Single substitutions in a nanobody against a tetratricopeptide repeat protein

The target is a tetratricopeptide repeat protein from Chryseobacterium.

Target sequence: MNNITKRLENIKKLQAKRWENEEENWDEISELLINELDEILLIESENTVALINLGAIYSDLGENEKAMYCLKQALNLGSEDKNLYINLAIVMVGLGMHAEEYHEYLEIAEDKEEDPLTFKAYFDPQSH

Starting nanobody, numbered sequentially rather than by an antibody scheme: QWQLVESGGGLVQAGGSLRLSCTASGFDFSEAVMGWYRQTAGNEREWVAFIIDEDFTNYADSVKGRFTISRDNAKNTVYLQMNSLKPEDTAVYYCAAKPEELDRGGHWGQGTPVTVSS

Modelled complex:
């Protein structure tokens, strides 16, 4: 397992911890995730897993324009990850975009497999 | 402040059915992505289903064909019809929303526990 793959695995574990105790650590963990994903992208600028996950984190933070930028880069690089298309649809709703555009991505997603290292944008920023 | 309140959980035998409800307030429900996620004992959260408009749904593979998400915009309510329940469906189920403009200061409930006995 290469260093980048191991870092992506650790990012997914850290992302899951963000939801365990939301009031205590959510913003801090989100910042750590962004920093680690940015470092990966400095090393591998075309890593679509990192782009998809960075987009999901930005979406969770309400930074929908930044999320769209990351996800569009992964799309243009040819990712076929189910989570890419799901995250695009979620971000497009957040931007108030036309329904026909994001429904197309949801239809595409039905035929795709999930990458084990990517994660979905969540719908409900925790307020517990 | 927006708010989500889940209900409809309970104890059910394997093969049985339950219908979960989630009532929303404080945001434009009709423009939101609504969904359900669940948290099982000892496991991380996994999302289960989401719905955009009344016609566009997506499901986790583990529940596809057994669960149906739907919404009633007049009642600001999203539903999860769970059929052919299995013990591995045992979890606390949480409703979720992605409104057009997100406010992190919202309130959501404690979830609705579902127990499926063998």
């Amino acid at each position: 397992m290469n260093n980048i793959t191991k870092r992506l695995e650790n990012i997914k574990k850290l992302q899951a911890k963000r939801w365990e105790n939301e009031e205590e650590n959510w913003d801090e963990i989100s910042e750590l995730l962004i920093n680690e994903l940015d470092e990966i992208l400095l090393i591998e600028s075309e890593n679509t897993v990192a782009l998809i996950n960075l987009g999901a984190i930005y979406s969770d933070l309400g930074e929908n324009e930044k999320a769209m930028y990351c996800l569009k880069q992964a799309l243009n690089l040819g990712s076929e990850d189910k989570n890419l298309y799901i995250n695009l649809a979620i971000v497009m709703v957040g931007l108030g975009m036309h329904a026909e555009e994001y429904h197309e991505y949801l239809e595409i997603a039905e035929d795709k497999e999930e990458d084990p290292l990517t994660f979905k944008a969540y719908f409900d920023p925790q307020s517990h | 402040q927006w708010q989500l309140v889940e209900s409809g959980g309970g104890l059910v035998q394997a093969g049985g059915s339950l219908r979960l409800s989630c009532t929303a307030s404080g945001f434009d429900f009709s423009e939101a992505v609504m969904g359900w996620y669940r948290q099982t004992a000892g496991n991380e959260r996994e999302w289960v289903a989401f719905i955009i408009d009344e016609d566009f749904t997506n499901y986790a593979d583990s529940v596809k064909g057994r669960f149906t998400i739907s919404r009633d915009n007049a009642k600001n309510t999203v539903y999860l019809q769970m059929n052919s329940l299995k013990p591995e469906d045992t979890a606390v189920y949480y409703c979720a929303a992605k409104p057009e403009e997100l406010d992190r200061g919202g309130h959501w409930g404690q979830g609705t526990p579902v127990t499926v006995s063998s």

Every structure and every effect on binding described here is a computed prediction, not a measurement.

Grafting E100S onto the starting nanobody greatly improves its predicted grip on the target. Glu100, in the binder's CDR3 loop, rests against target Gly96, whereas the shorter serine only brushes Val93, Gly94 and Gly96. The pose shifts: binder Trp47 moves from target Lys120 to Phe123, and binder Phe50 trades target Leu106 for Ile90 and Lys120. A long, charged side chain may fit poorly at this uncharged helix end, so trimming it could let the nanobody settle better. This variant becomes the baseline.

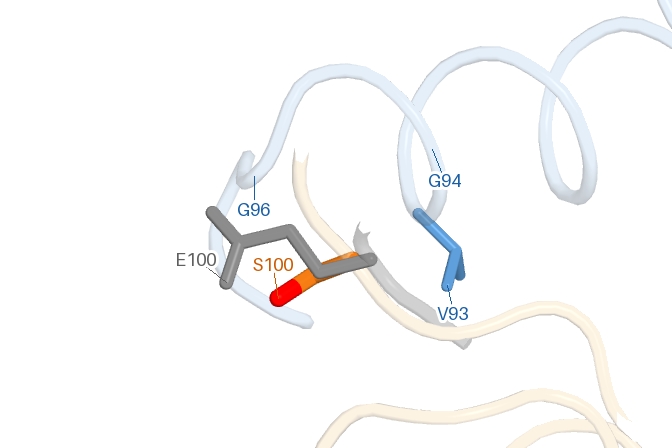
E100S beside target Val93, Gly94 and Gly96, with the old side chain in gray, the new one in orange and target residues in blue. Dashes in these pictures mark polar contacts in a single prediction; the text counts only contacts that most of the models share.

Here's what S100P does to this binder: it lowers predicted affinity. Proline grazes the same target residues as serine, but the nanobody shifts, and its Trp47, Phe50 and Asn58 lose their packing against target Phe123, Ile90 and Lys120, respectively. Proline's ring restricts the backbone, which may bend CDR3 into a less suitable shape. Ser100 stays.

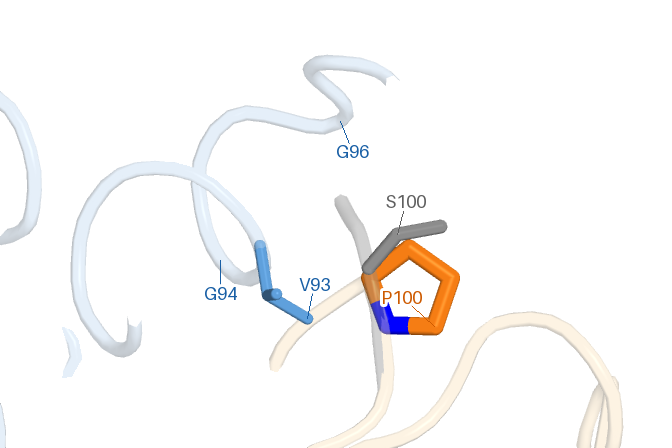
S100P beside target Val93, Gly94 and Gly96.

In terms of binding the target, D53G is predicted to make the binder superior to the baseline. Asp53, in CDR2, has only glancing contact with target Ala99, Tyr102 and His103, and glycine keeps just a light touch on Tyr102. The gains come nearby, as binder Glu31 forms a hydrogen bond to target His98 and binder Ile52 reaches target Ala89. Dropping a little-used charge, or freeing the backbone, may help these neighbors fit. D53G is carried forward.

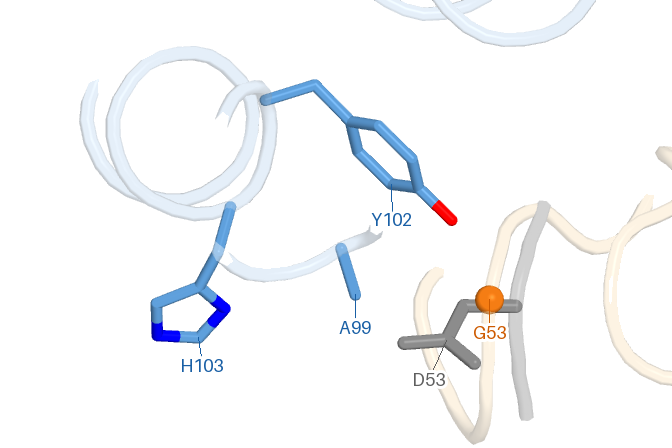
D53G with target Ala99, Tyr102 and His103.

N58R appears to impair modelled binding severely. Asn58, in CDR2, sits lightly against target Lys82, Ile86 and Lys120. With arginine there, the nanobody cannot be placed reliably, so there are no new contacts to read. A plausible cause is that a long, positive side chain is unwelcome beside the target's lysines. The baseline keeps Asn58.

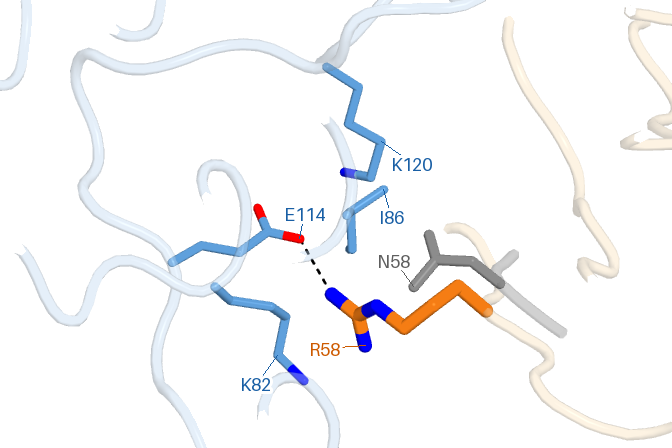
N58R with target Lys82, Ile86, Glu114 and Lys120.

Here K98A sharply lowers predicted binding. Lys98, in CDR3, hydrogen bonds to the backbone and side chain of target Ser59 and to Asn64, while also lying against Ile90 and Phe123. Lysine suits such a mixed site because it carries a hydrogen bond donor at the end of a greasy stem. Alanine has neither the donor nor the reach, which probably explains why the variant yields no trustworthy pose. Lys98 is retained.

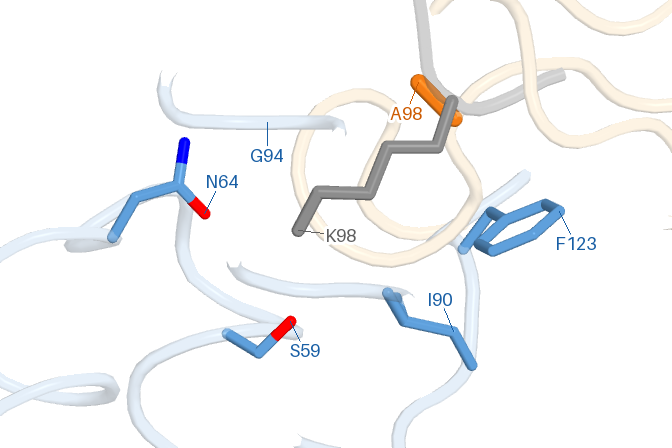
K98A laid onto the baseline pose, with target Ser59, Asn64, Ile90 and Phe123.

Let's talk about K98Y. It is predicted to hurt binding badly, and again the nanobody's placement is uncertain. Tyrosine offers bulk and a hydroxyl, but its rigid ring presumably cannot follow lysine's path past target Ile90 and Phe123 to Ser59 and Asn64. Together with the alanine result, this suggests that the site favors lysine's slender shape and charged tip. The baseline is unchanged.

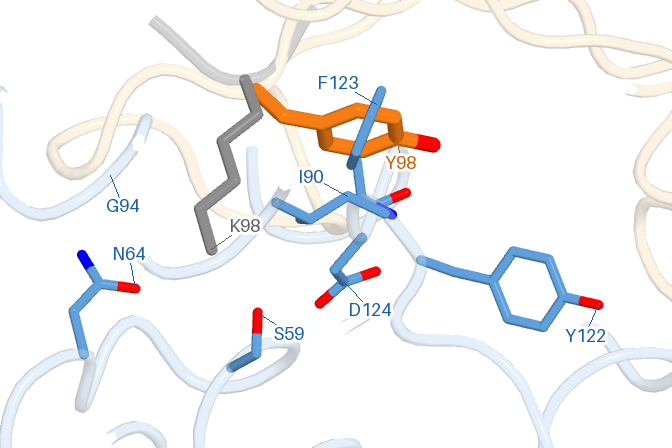
K98Y laid onto the baseline pose, with target Ser59, Asn64, Ile90, Tyr122 and Phe123.

Grafting I52W onto the baseline loosens its predicted grip on the target. Ile52, in CDR2, nestles into a hydrophobic patch formed by target Ala89, Ile90, Tyr102 and Leu106. Tryptophan keeps these partners and adds Val93, but the pose moves. Binder Phe50 and Phe56 both leave target Ile86, finding Phe123 and His103, respectively, and binder Trp47 loses target Tyr122. The large ring seems to gain local contact by displacing its neighbors, and Ile52 stays.

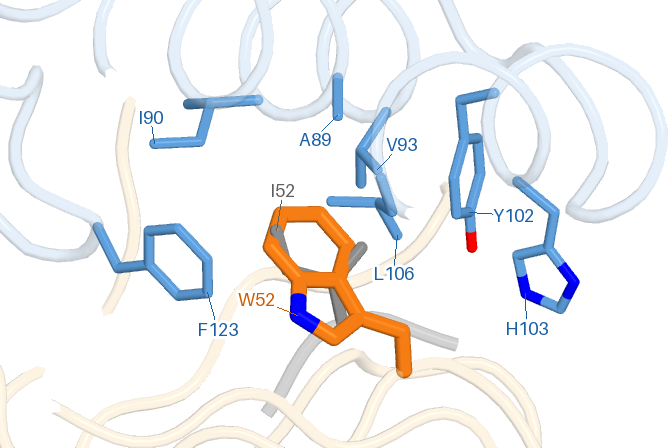
I52W among target Ala89, Ile90, Val93, Tyr102 and Leu106.

Here's what A96M does: it lowers the binder's expected affinity. Ala96, at the base of CDR3, sits against target Phe123. Methionine keeps that contact and extends to target Trp19, and the backbone of binder Gly106 gains a hydrogen bond to target Ser127, while binder Ile52 loses target Ala89. These contacts don't clearly explain the decline. The baseline keeps alanine.

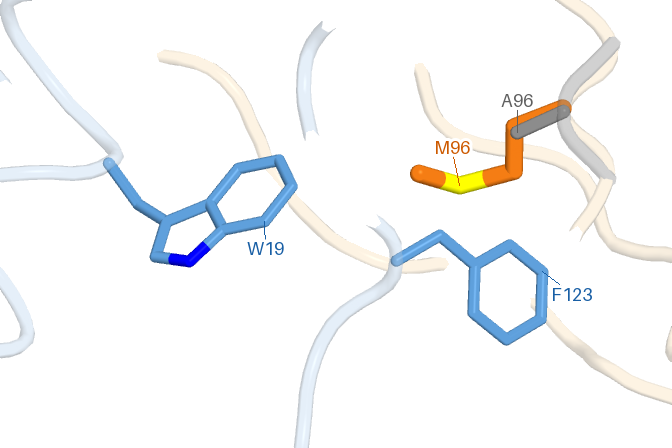
A96M with target Trp19 and Phe123.

In terms of predicted binding, P99S puts the binder ahead of the baseline. Pro99, in CDR3, skims target Gly94, and serine skims both Val93 and Gly94. Further along the loop, binder Arg104 gains packing against target Asp124. With so little direct change, the benefit may come from releasing proline's backbone constraint right next to binder Lys98. P99S joins the baseline.

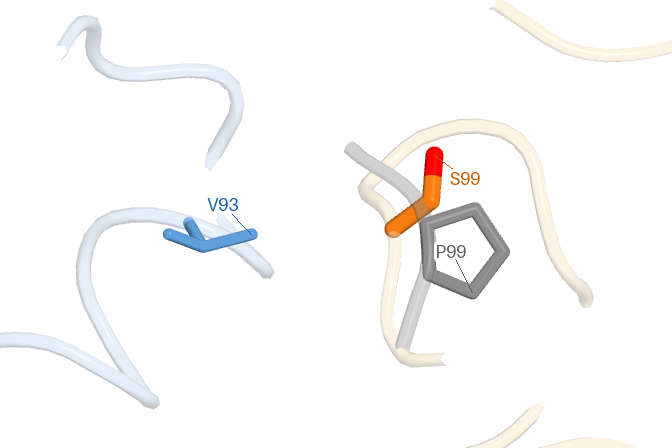
P99S beside target Val93.

S100A appears to have essentially no effect on computed binding. At this CDR3 position, both serine and alanine make faint contact with target Val93, Gly94, Leu95 and Gly96. The serine hydroxyl therefore looks dispensable, and the advantage over glutamate and proline probably lies in being small without locking the backbone. Ser100 remains.

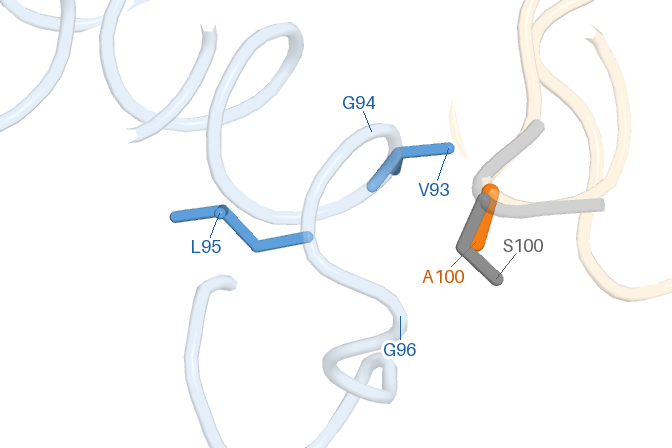
S100A with target Val93, Gly94, Leu95 and Gly96.

Here R104Y keeps predicted binding about steady. Arg104, in CDR3, forms salt bridges with target Asp27 and Asp124 and leans on Leu61. Tyrosine gives these up for a marginal touch on Asp124, while binder Phe50 picks up target Tyr122. The salt bridges may be worth less than they look, as often happens when water competes for charged groups. The baseline keeps Arg104.

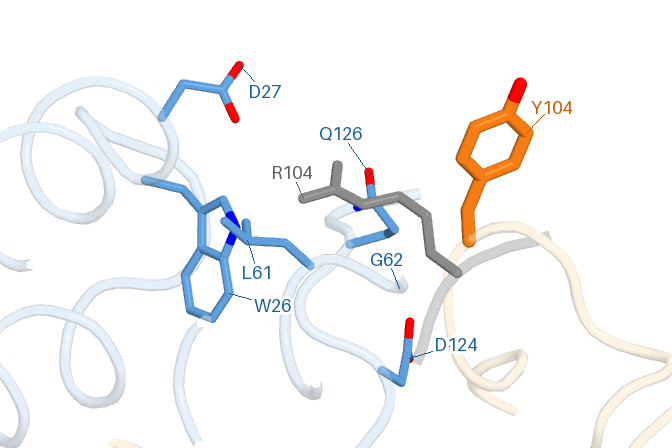
R104Y with target Trp26, Asp27, Leu61 and Asp124.

Let's talk about I52Q, which hurts modelled binding. In place of isoleucine's packing against target Ala89, Ile90 and Leu106, glutamine hydrogen bonds to the backbone of target Met97 and Ala99 and to Tyr102, and lies against His98 and Tyr102. The nanobody shifts, breaking the hydrogen bond from its Glu31 to target His98 and pulling its Arg45 and Trp47 out of their packing with target Trp19 and Tyr122. The new polar contacts apparently don't repay the loss of a hydrophobic fit. Ile52 is kept.

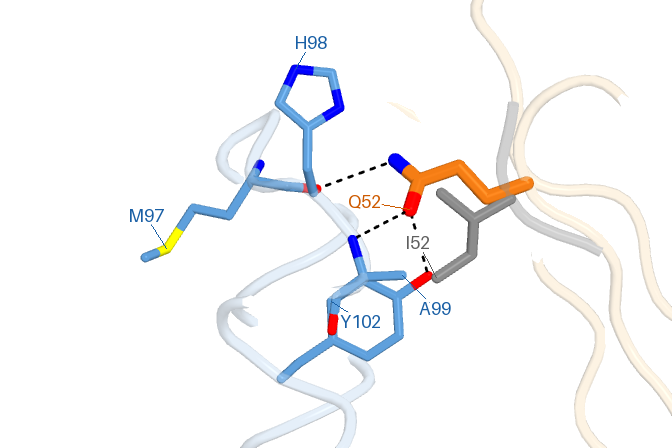
I52Q with target Met97, His98, Ala99 and Tyr102, the old binder laid onto the new pose.

Grafting G106E onto the baseline leaves its predicted grip much the same. Gly106, in CDR3, lies just within reach of target Asp124 and Gln126, and glutamate is similarly loose beside Asp124 and Ser127. The position seems to have room for a side chain without offering glutamate a useful partner. The substitution is not carried forward.

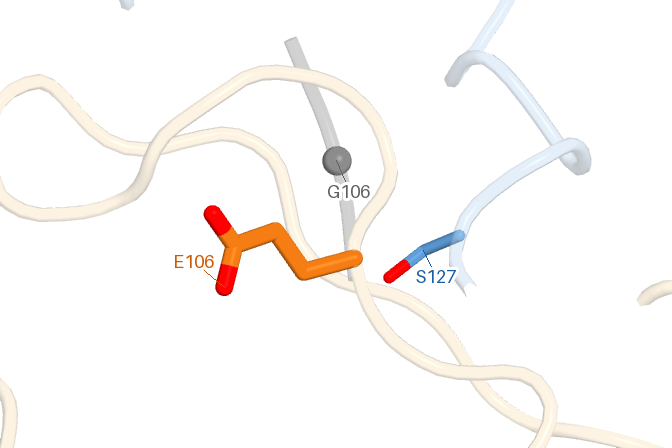
G106E beside target Ser127, the old binder laid onto the new pose.

Here's what G35Q does to this binder: it leaves computed affinity roughly unchanged. Gly35, in CDR1, hardly reaches target Phe123, whereas glutamine packs against the ring. Binder Tyr37 also gains target Pro125, but binder Ala96 loses its own contact with Phe123. One residue may simply be taking over from another, for no net benefit. Gly35 stays.

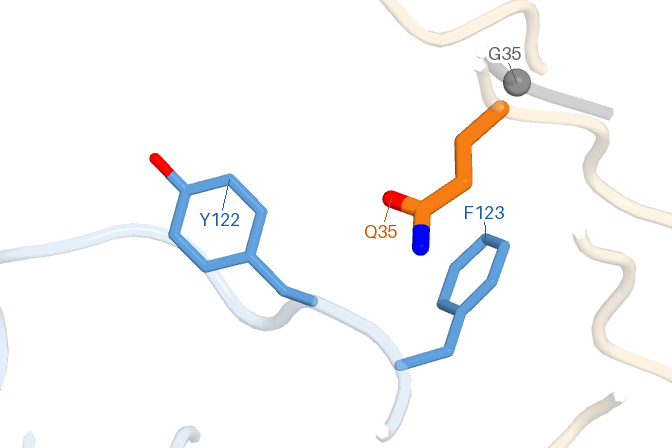
G35Q with target Tyr122 and Phe123.

In terms of binding the target, I52Y is expected to make the binder far inferior to the baseline. Tyrosine holds on to target Tyr102 and Leu106 but loses isoleucine's contacts with Ala89 and Ile90. As the pose changes, binder Trp47, Phe50 and Phe56 come away from target Tyr122, Lys120 and Ile86, respectively. Tryptophan, glutamine and tyrosine all move the nanobody and all fare worse, suggesting that this patch prefers a compact, aliphatic side chain. The baseline retains Ile52.

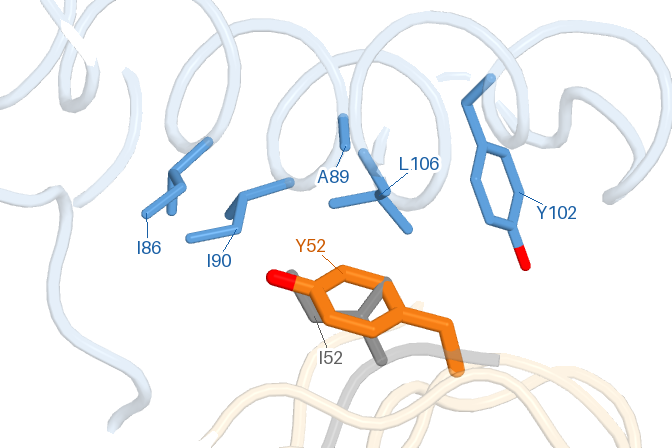
I52Y among target Ile86, Ala89, Ile90, Tyr102 and Leu106.

R104I appears to make little difference to predicted binding. Isoleucine gives up arginine's salt bridges to target Asp27 and Asp124 and finds no lasting contact of its own. Elsewhere, binder Tyr37 gains a hydrogen bond to target Gln126, while binder Arg45 and Trp108 lose packing against target Trp19 and Pro125. As with tyrosine, the result implies that arginine is not essential here. With nothing gained, Arg104 remains.

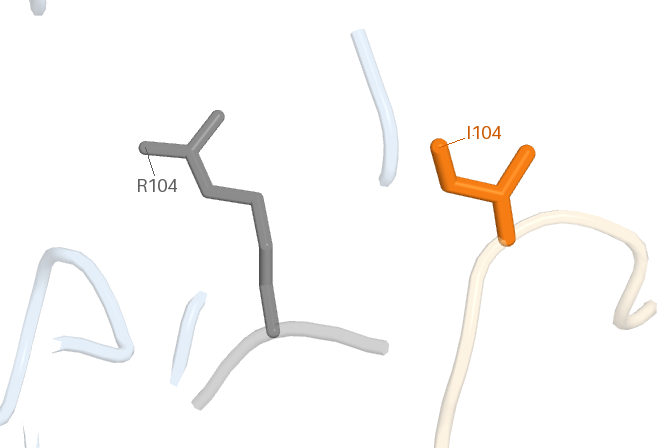
R104I with the old binder laid onto the new pose and no target residue near enough to draw.

Here N58R, now on the baseline containing Ser99, sharply lowers predicted binding. In this background, binder Asn58 rests against target Lys120. Arginine loses that contact and only grazes target Lys82 and Ile86. Binder Ile52 also loses target Ala89, and binder Glu44 ends up close to the like-charged target Glu20. The outcome matches the earlier one and again suggests that arginine is too long or too positive for this spot. Asn58 is kept.

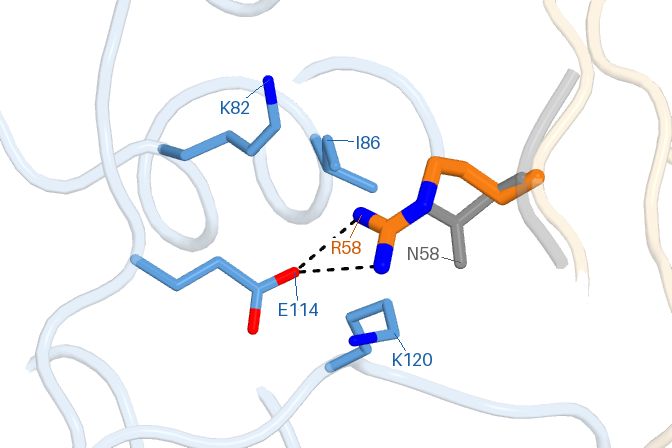
N58R in the Ser99 background, with target Lys82, Ile86, Glu114 and Lys120.

The best design of the series is D53G/P99S/E100S, which is predicted to bind far better than the starting nanobody and has a confidently modelled interface.

Final sequence: QWQLVESGGGLVQAGGSLRLSCTASGFDFSEAVMGWYRQTAGNEREWVAFIIGEDFTNYADSVKGRFTISRDNAKNTVYLQMNSLKPEDTAVYYCAAKSSELDRGGHWGQGTPVTVSS

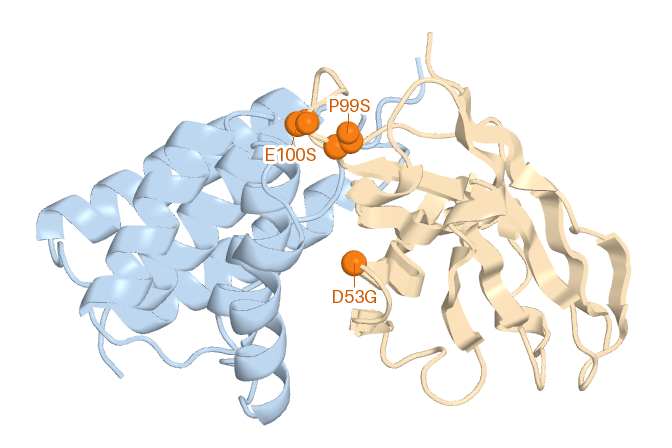
The whole final complex, with the target in pale blue, the binder in pale orange and the side chains that differ from the start as orange spheres.

The predictions favor a binder that covers the target's hydrophobic helical surface and reaches the polar site beside it. The clearest requirements are lysine at binder position 98, passing target Ile90 and Phe123 to bond with Ser59 and Asn64, and a compact hydrophobe, isoleucine, at position 52, against target Ala89, Ile90, Tyr102 and Leu106. Around them, binder Val33, Phe50 and Phe56 extend the packing across the helices, Trp47 and Trp108 meet the target loop from Tyr122 to Gln126, and binder Arg45 meets target Trp19, although no variant tests these residues directly.

At the margins, the predictions favor small residues on the binder: glycine at 53, serine at 99, and serine or alanine at 100. They also prefer to keep Ala96 and Asn58, while positions 35, 104 and 106 tolerate the substitutions tried without benefiting. They disfavor replacing Lys98, aromatic or polar residues at 52, arginine at 58 near the target's lysines, methionine at 96, proline at 99 or 100, and glutamate at 100. Against this target, an added contact is a poor guide on its own, and the better predicted designs are those in which the surrounding residues seem to let the central ones settle into place.